# Side-chain swaps in an antibody Fv against an OmpA-like domain

The starting design is an antibody Fv whose light chain lies along a helical face of the target, an OmpA-like domain-containing protein from a Sphingobacteriaceae bacterium. Its heavy chain covers neighboring strands and the C-terminal tail, and both chains meet a loop in between. All structures and binding effects here are model predictions, and experiments might show otherwise.

Target: MKTIILFLSIVLVSFQEPKKIQIARVYFAQNSSEILEVNPIDKKTKSQTVLNEFAKRVQSENGGIKLMVCTNFDETNRKKLDDTRLMAVHDALIKSGVTTSIQRQWPHISINLTVHSKSVIEAEKSQIKKDSLKAYNRFVEIKYLPRAK

Starting design: VH: DVQLQESGPSLVKPSQTLSLTCSVTGDSILYHEYSWIRKFPGNRLEYMGFVDFDGDINYNPSLKSRISITRDTSKNQYYLDLNSVTTEDTATYYCANDQGEYWGQGTLVTVSA VL: DIVLTQSPATLSVTPGNSVSLSCRASQSVLRFFHWYQQKSHESPRLLIKYATMLVSGIPSRFSGSGSGTDFTLSINSVETEDFGMYFCQQSLSFPPTFGGGTKLEIK

Predicted structure:
Amino acid sequence: MKTIILFLSIVLVSFQEPKKIQIARVYFAQNSSEILEVNPIDKKTKSQTVLNEFAKRVQSENGGIKLMVCTNFDETNRKKLDDTRLMAVHDALIKSGVTTSIQRQWPHISINLTVHSKSVIEAEKSQIKKDSLKAYNRFVEIKYLPRAK
Amino acid sequence: DVQLQESGPSLVKPSQTLSLTCSVTGDSILYHEYSWIRKFPGNRLEYMGFVDFDGDINYNPSLKSRISITRDTSKNQYYLDLNSVTTEDTATYYCANDQGEYWGQGTLVTVSA
Amino acid sequence: DIVLTQSPATLSVTPGNSVSLSCRASQSVLRFFHWYQQKSHESPRLLIKYATMLVSGIPSRFSGSGSGTDFTLSINSVETEDFGMYFCQQSLSFPPTFGGGTKLEIK
């Protein structure tokens, strides 16, 4: 008689806590302060989902928001674009349910957020790829500020 | 509730350094922007500078060589130093948070020989 | 620096009447614009932030309007506690700047 040893496979269903949004970006078309509906980098993340996740975290934890802005080197009136992009995201966060402090970084400090340099962009020979690289630099970054413990 | 309180001397001699402290209770200074604002005789308000929650500092260019803003997070305090004062620096000095949701009561500093 | 010009310099009103205070910016500040009240021997008090947002705890008789360069603070049915100084402030361009103030006084 052959003894059949049945190995029971234990299927572990791991439950992961939903990740709390900490930092994310919403994007703009060239020379525009209208928030793009979909992230042009991943082509699937909806900007309204990002805004809602920040509002949800603010509502549950009562923390604040910090905004930072970046424009691309070839945009016109970049100082004005910085200001209008920041205001557009501020208004969108309020509309999404943010009730606490929204701080902004003063625009003259935002230089370090450039993702692709002018030289990298200008060296790209494909206009389609060049335009894609530029899109990385047109954003407002949203950062959650937790309350003191 | 958040409360801010200025402290320091009420009289400073010309050419000396004016040093003020803002003590914050009810919240941590790590999570907000904090500023110094002064009001001159005649009701003119001047924004002097701020420190944000990351410790980044910006000064009004009109004061840039004379002003220093620092903080001590273990004491939950931030500080103003204004060097080389003259009688034109006589004002009521306020500390305030963020967009001025909370202000200290203000401290009158007179610069006089 | 962005210059804010408040008018009138003094506004006399009988309690119960409504008033409007004007502030004009030398260039557009979008809605990075705020109103403060300061009574004698008190600290400034934020009334309106971002041109139109009433601050929690401020009576609903206060309202703000405007965008860009022209801004208005309105007080519907002025009460005796409303007399004092009113300052506008812009926070678009560093450094933030204040207007010269409007004194609201009893007629």

Numbering is sequential along each chain. H: and L: mark the heavy and light chains, and target residues have no prefix. Each mutant is compared with the parent, the best design up to that point.

## Aromatic contacts of both chains

The mutant combining H:Phe53Tyr and L:Pro96Leu is predicted to leave binding about unchanged. In CDR-H2, H:Phe53 rests against Lys66, Gln103 and Leu145, whereas tyrosine keeps only Leu145. In CDR-L3, leucine gives up proline's contact with Trp106. These contacts appear dispensable, and the parent stays.

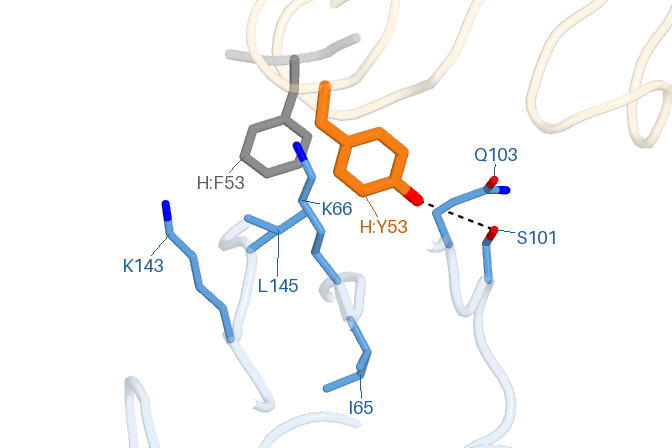
H:Phe53Tyr near Lys66, Gln103 and Leu145, with the old side chain gray, the new one orange and target residues blue. Each close-up shows one of several predicted models, with close polar atoms joined by dashes; the text goes by what most predictions agree on, which may be fewer bonds.

Together, L:Phe32Gln and L:Phe94Ile are predicted to impair binding greatly. The parent's L:Phe32, in CDR-L1, lies against Met87 and Arg104, and L:Phe94, in CDR-L3, meets Trp106. The mutant cannot be placed reliably on the target. Losing broad aromatic surfaces is a plausible cause, though either swap could be responsible.

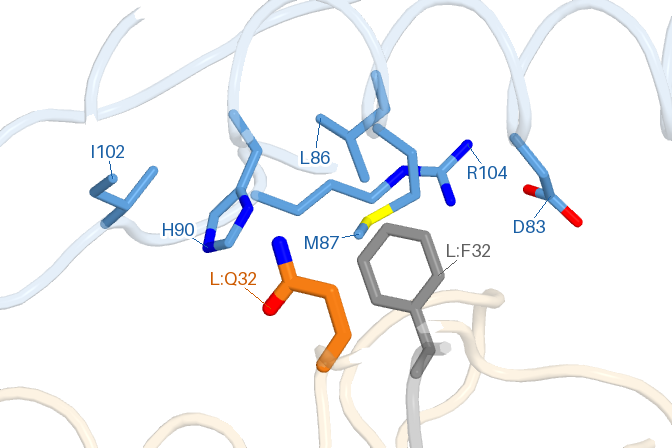
L:Phe32Gln among Leu86, Met87 and Arg104.

## Around Arg104 and the helical face

With L:Ser91Asp and L:Leu92Val in CDR-L3, the Fv is a better predicted binder. Aspartate keeps serine's backbone hydrogen bond to Arg104 and adds a salt bridge to it. Valine still touches Asp83 but lacks leucine's backbone bond to Arg104, and H:Phe50 loses Trp106. The new charge pair may outweigh these losses, although the swaps are not separated. This mutant becomes the parent.

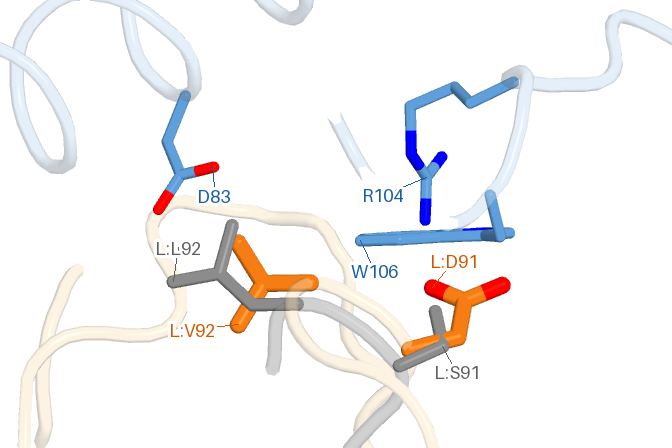
L:Ser91Asp and L:Leu92Val beside Asp83, Arg104 and Trp106.

Pairing L:Tyr50Ile with L:Asp91Gly gives a far poorer predicted binder. The swaps remove the CDR-L2 ring that leans on His90 and the carboxylate that pairs with Arg104. No dependable complex emerges, so the damage cannot be traced to a particular contact.

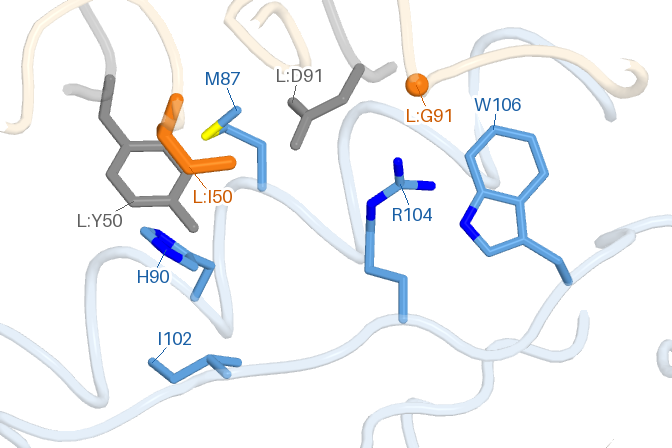
L:Tyr50Ile and L:Asp91Gly with His90 and Arg104.

H:Asp52Thr with L:Phe32Asn is predicted to impair binding severely. In the parent, H:Asp52 of CDR-H2 forms a salt bridge with Lys66, and L:Phe32 now reaches Leu86 as well as Met87 and Arg104. The mutant's placement is uncertain, but threonine has no charge to offer lysine, and a small amide is a poor match for greasy helix residues.

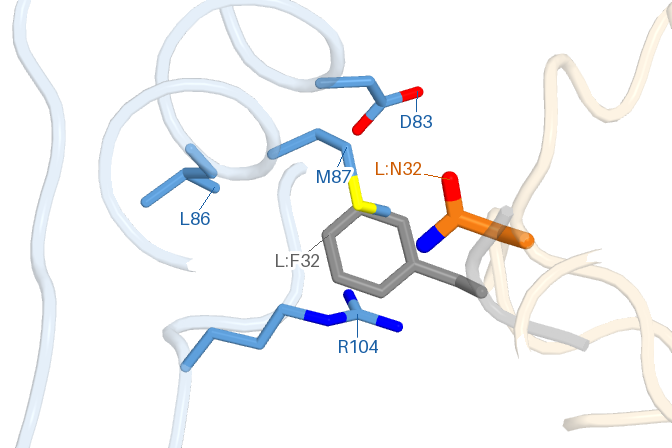
L:Phe32Asn next to Leu86, Met87 and Arg104.

## The third loops of both chains

The mutant carrying H:Asp98Ser and L:Ser93Tyr is a much poorer predicted binder. H:Asp98 in CDR-H3, which hydrogen-bonds to Gln103 in the starting design and Ser101 in the parent, becomes a serine with no lasting target contact. Tyrosine trades L:Ser93's hydrogen bond to Lys79 for one to Asp83 and also lies against Pro107 and His108. H:Phe50 and H:Gln99 gain contacts too, so a busier interface need not be a more favorable one.

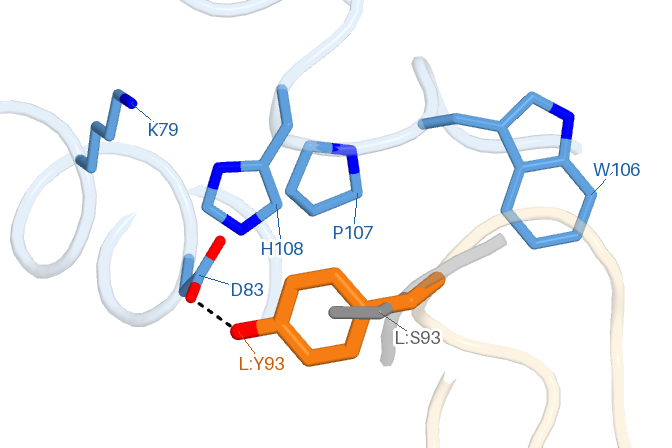
L:Ser93Tyr among Lys79, Asp83, Pro107 and His108.

## The first and second loops and their neighbors

Predicted binding is greatly impaired by H:Leu30Ile plus L:Phe32Leu, and the model finds no trustworthy arrangement. H:Leu30, in CDR-H1, has no persistent target contact in the parent, which casts suspicion on the light-chain swap. Hydrophobicity alone may not replace a flat ring against Leu86, Met87 and Arg104.

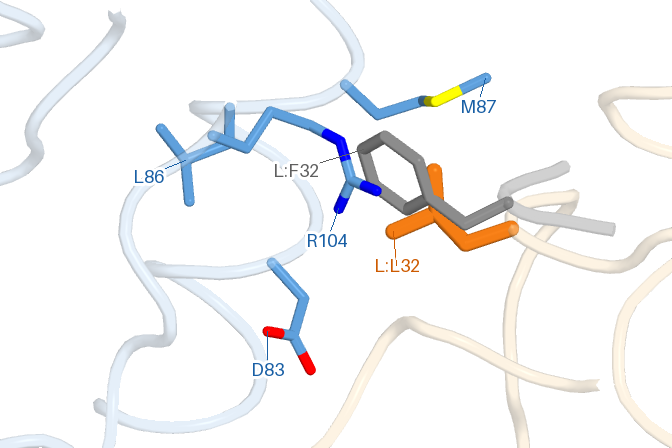
L:Phe32Leu facing Leu86, Met87 and Arg104.

L:Tyr50Glu and L:Asp91Gln make a poorer predicted binder. Glutamate stays against His90 and adds a hydrogen bond to it. Glutamine keeps the backbone bond to Arg104 and touches Trp106, but cannot form the salt bridge. New heavy-chain contacts with Lys66, Trp106 and Ile109 do not compensate. As with the glycine mutant, the result suggests that the charge at L:91 matters, but both mutants also lack L:Tyr50.

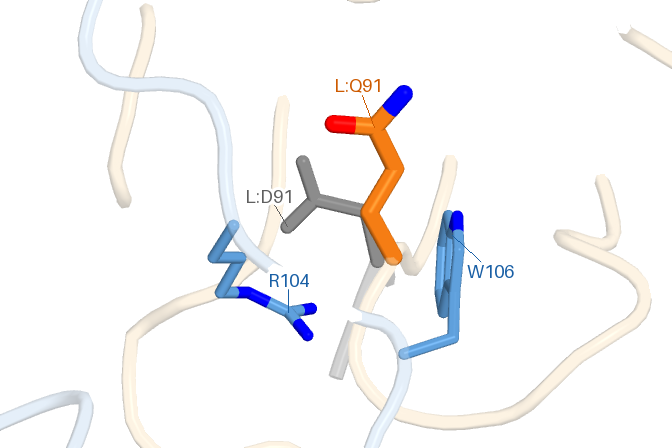
L:Asp91Gln beside Arg104 and Trp106.

Swapping H:Asp52Glu and L:Leu30Ala together is predicted to impair binding heavily, with no credible docking. Glutamate retains the charge that pairs with Lys66 but has a longer reach. Alanine removes most of the CDR-L1 side chain covering Asp83, Thr84 and Met87. Either altered salt-bridge geometry or lost helix coverage could explain the result.

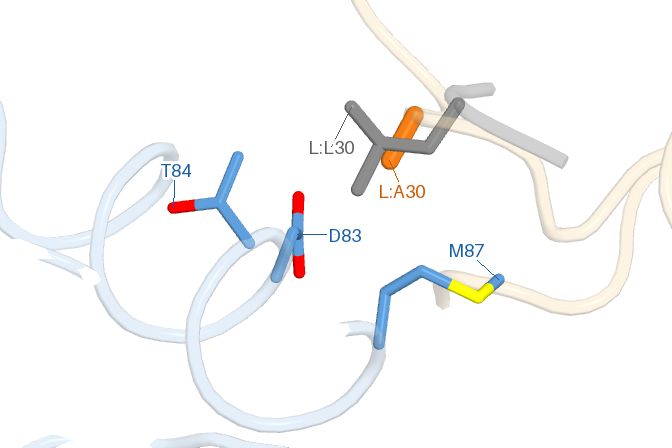
L:Leu30Ala opposite Asp83, Thr84 and Met87.

## The C-terminal tail

H:Ile29Asp and H:Tyr31His, both in CDR-H1, yield a comparable predicted binder. Aspartate forms a salt bridge with Arg147 where isoleucine had no stable contact. Histidine preserves tyrosine's contacts with Arg147 and Ala148, including the hydrogen bond to the Ala148 backbone, and adds one to the Pro146 backbone. Perhaps extra polar bonds at an exposed tail barely repay the cost of displacing water. The parent is retained.

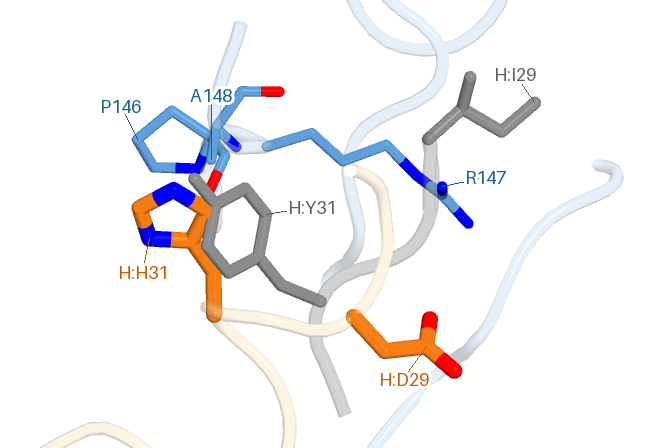
H:Ile29Asp and H:Tyr31His near Pro146, Arg147 and Ala148, with the old binder laid onto the new pose.

## The light-chain rim

Combining L:Arg31Ser with the reversion L:Val92Leu produces a far poorer predicted binder. L:Arg31 lies along Met87 and forms a salt bridge with the target's Asp91, while serine only grazes Met87. Leucine contacts Asp83 as valine does. Elsewhere, contacts shift: H:Glu33 replaces H:Asp54 at Lys66, and L:Phe32 loses Leu86. The missing arginine is the likelier cause, since the starting design accommodates leucine at L:92.

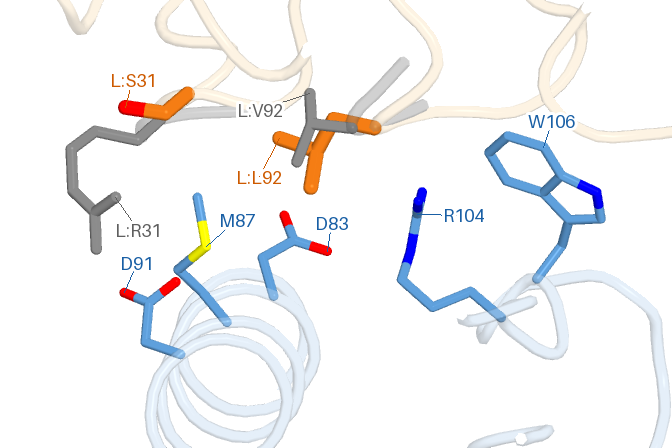
L:Arg31Ser and L:Val92Leu with the target's Asp83, Met87 and Asp91.

L:Ser93Val with L:Phe94Ile is predicted to impair binding. Valine cannot make serine's hydrogen bond to Lys79 and only brushes that residue and Trp106. Isoleucine still meets Trp106, though without an aromatic face. Because the complex holds together with L:Ile94 here, its earlier disruption probably owes more to L:Phe32Gln.

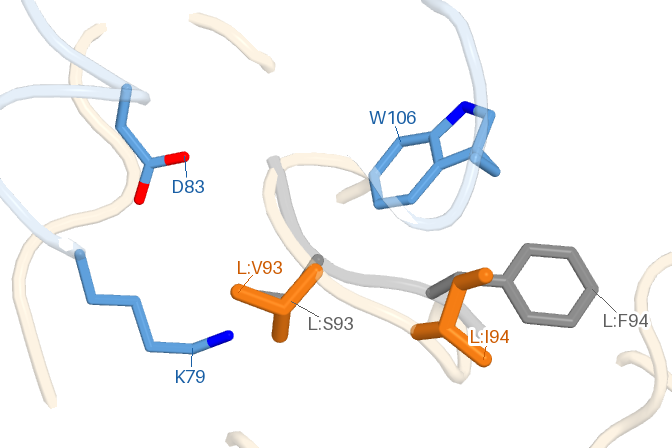
L:Ser93Val and L:Phe94Ile near Lys79 and Trp106.

The mutant with H:Asp27Thr and L:Phe32Pro is a much poorer predicted binder and has no well-defined position. Threonine removes the charge that pairs CDR-H1 with Arg147, while proline removes the ring and constrains the CDR-L1 backbone. Every replacement of L:Phe32 has fared this way, which strongly suggests a need for the ring, although each came with a second swap.

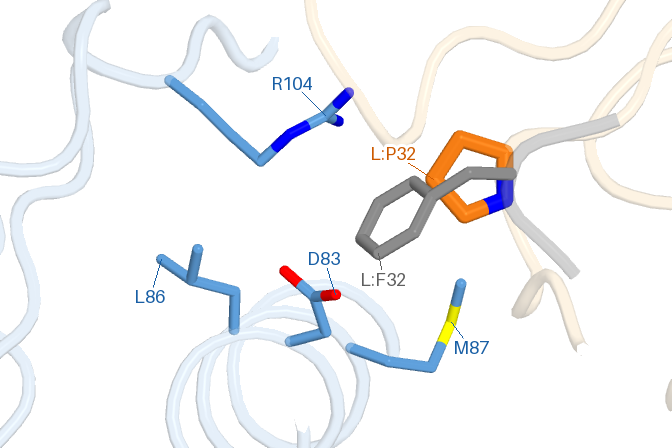
L:Phe32Pro by Leu86, Met87 and Arg104, with the mutant laid onto the parent's pose.

## The heavy chain at Gln103

H:Glu33Gln and H:Asp98His are predicted to improve binding greatly. Glutamine, in CDR-H1, keeps glutamate's contact with Gln103 and adds a backbone hydrogen bond to it. Histidine gives up aspartate's bond to Ser101 and settles against Gln103. H:Tyr31 also gains a backbone bond to Gln103 and contacts with Gly63 and Leu145.

Removing carboxylates may let the heavy chain close around this uncharged residue at a lower desolvation cost. Yet serine at H:98 also removes the charge and belongs to a much poorer mutant, so histidine's bulk or the accompanying swaps may matter. Neither swap can be credited alone, and both are carried forward.

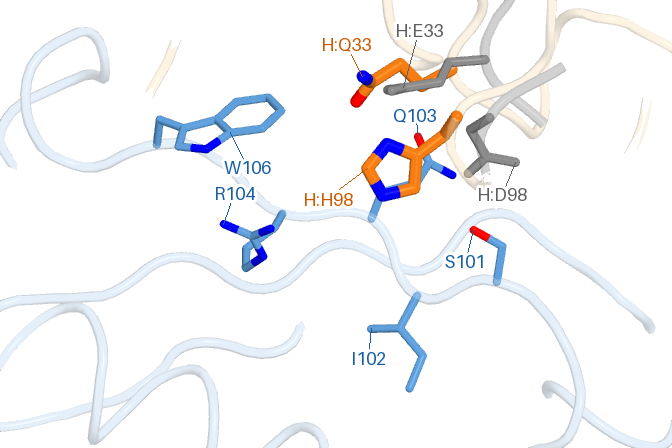
H:Glu33Gln and H:Asp98His around Ser101, Gln103 and Arg104.

## The interface as a whole

The best design carries H:Glu33Gln, H:Asp98His, L:Ser91Asp and L:Leu92Val. It is a far better predicted binder than the starting design, and its interface is modelled with confidence.

Final design: VH: DVQLQESGPSLVKPSQTLSLTCSVTGDSILYHQYSWIRKFPGNRLEYMGFVDFDGDINYNPSLKSRISITRDTSKNQYYLDLNSVTTEDTATYYCANHQGEYWGQGTLVTVSA VL: DIVLTQSPATLSVTPGNSVSLSCRASQSVLRFFHWYQQKSHESPRLLIKYATMLVSGIPSRFSGSGSGTDFTLSINSVETEDFGMYFCQQDVSFPPTFGGGTKLEIK

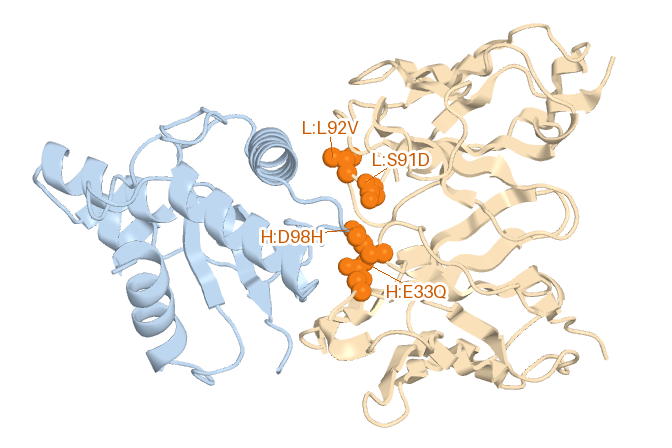
The final complex, with the target pale blue, the binder pale orange and side chains that differ from the start as orange spheres.

Since all swaps come in pairs, preferences at single positions are inferred. Along the helical face, the predictions favor an aromatic ring at L:32 against Leu86, Met87 and Arg104, flanked by leucine at L:30, arginine at L:31 for the target's Asp91, and tyrosine at L:50 for His90. At the central loop, they favor aspartate at L:91 for Arg104, phenylalanine at L:94 for Trp106, and glutamine at H:33 with histidine at H:98 around Gln103. Serine at L:93 suits Lys79, and aspartates at H:52 and H:27 suit Lys66 and Arg147.

The predictions disfavor replacing the L:32 ring, shortening the side chains that cover the helix, or removing established charge pairs. Added contacts at the tail bring no evident predicted gain.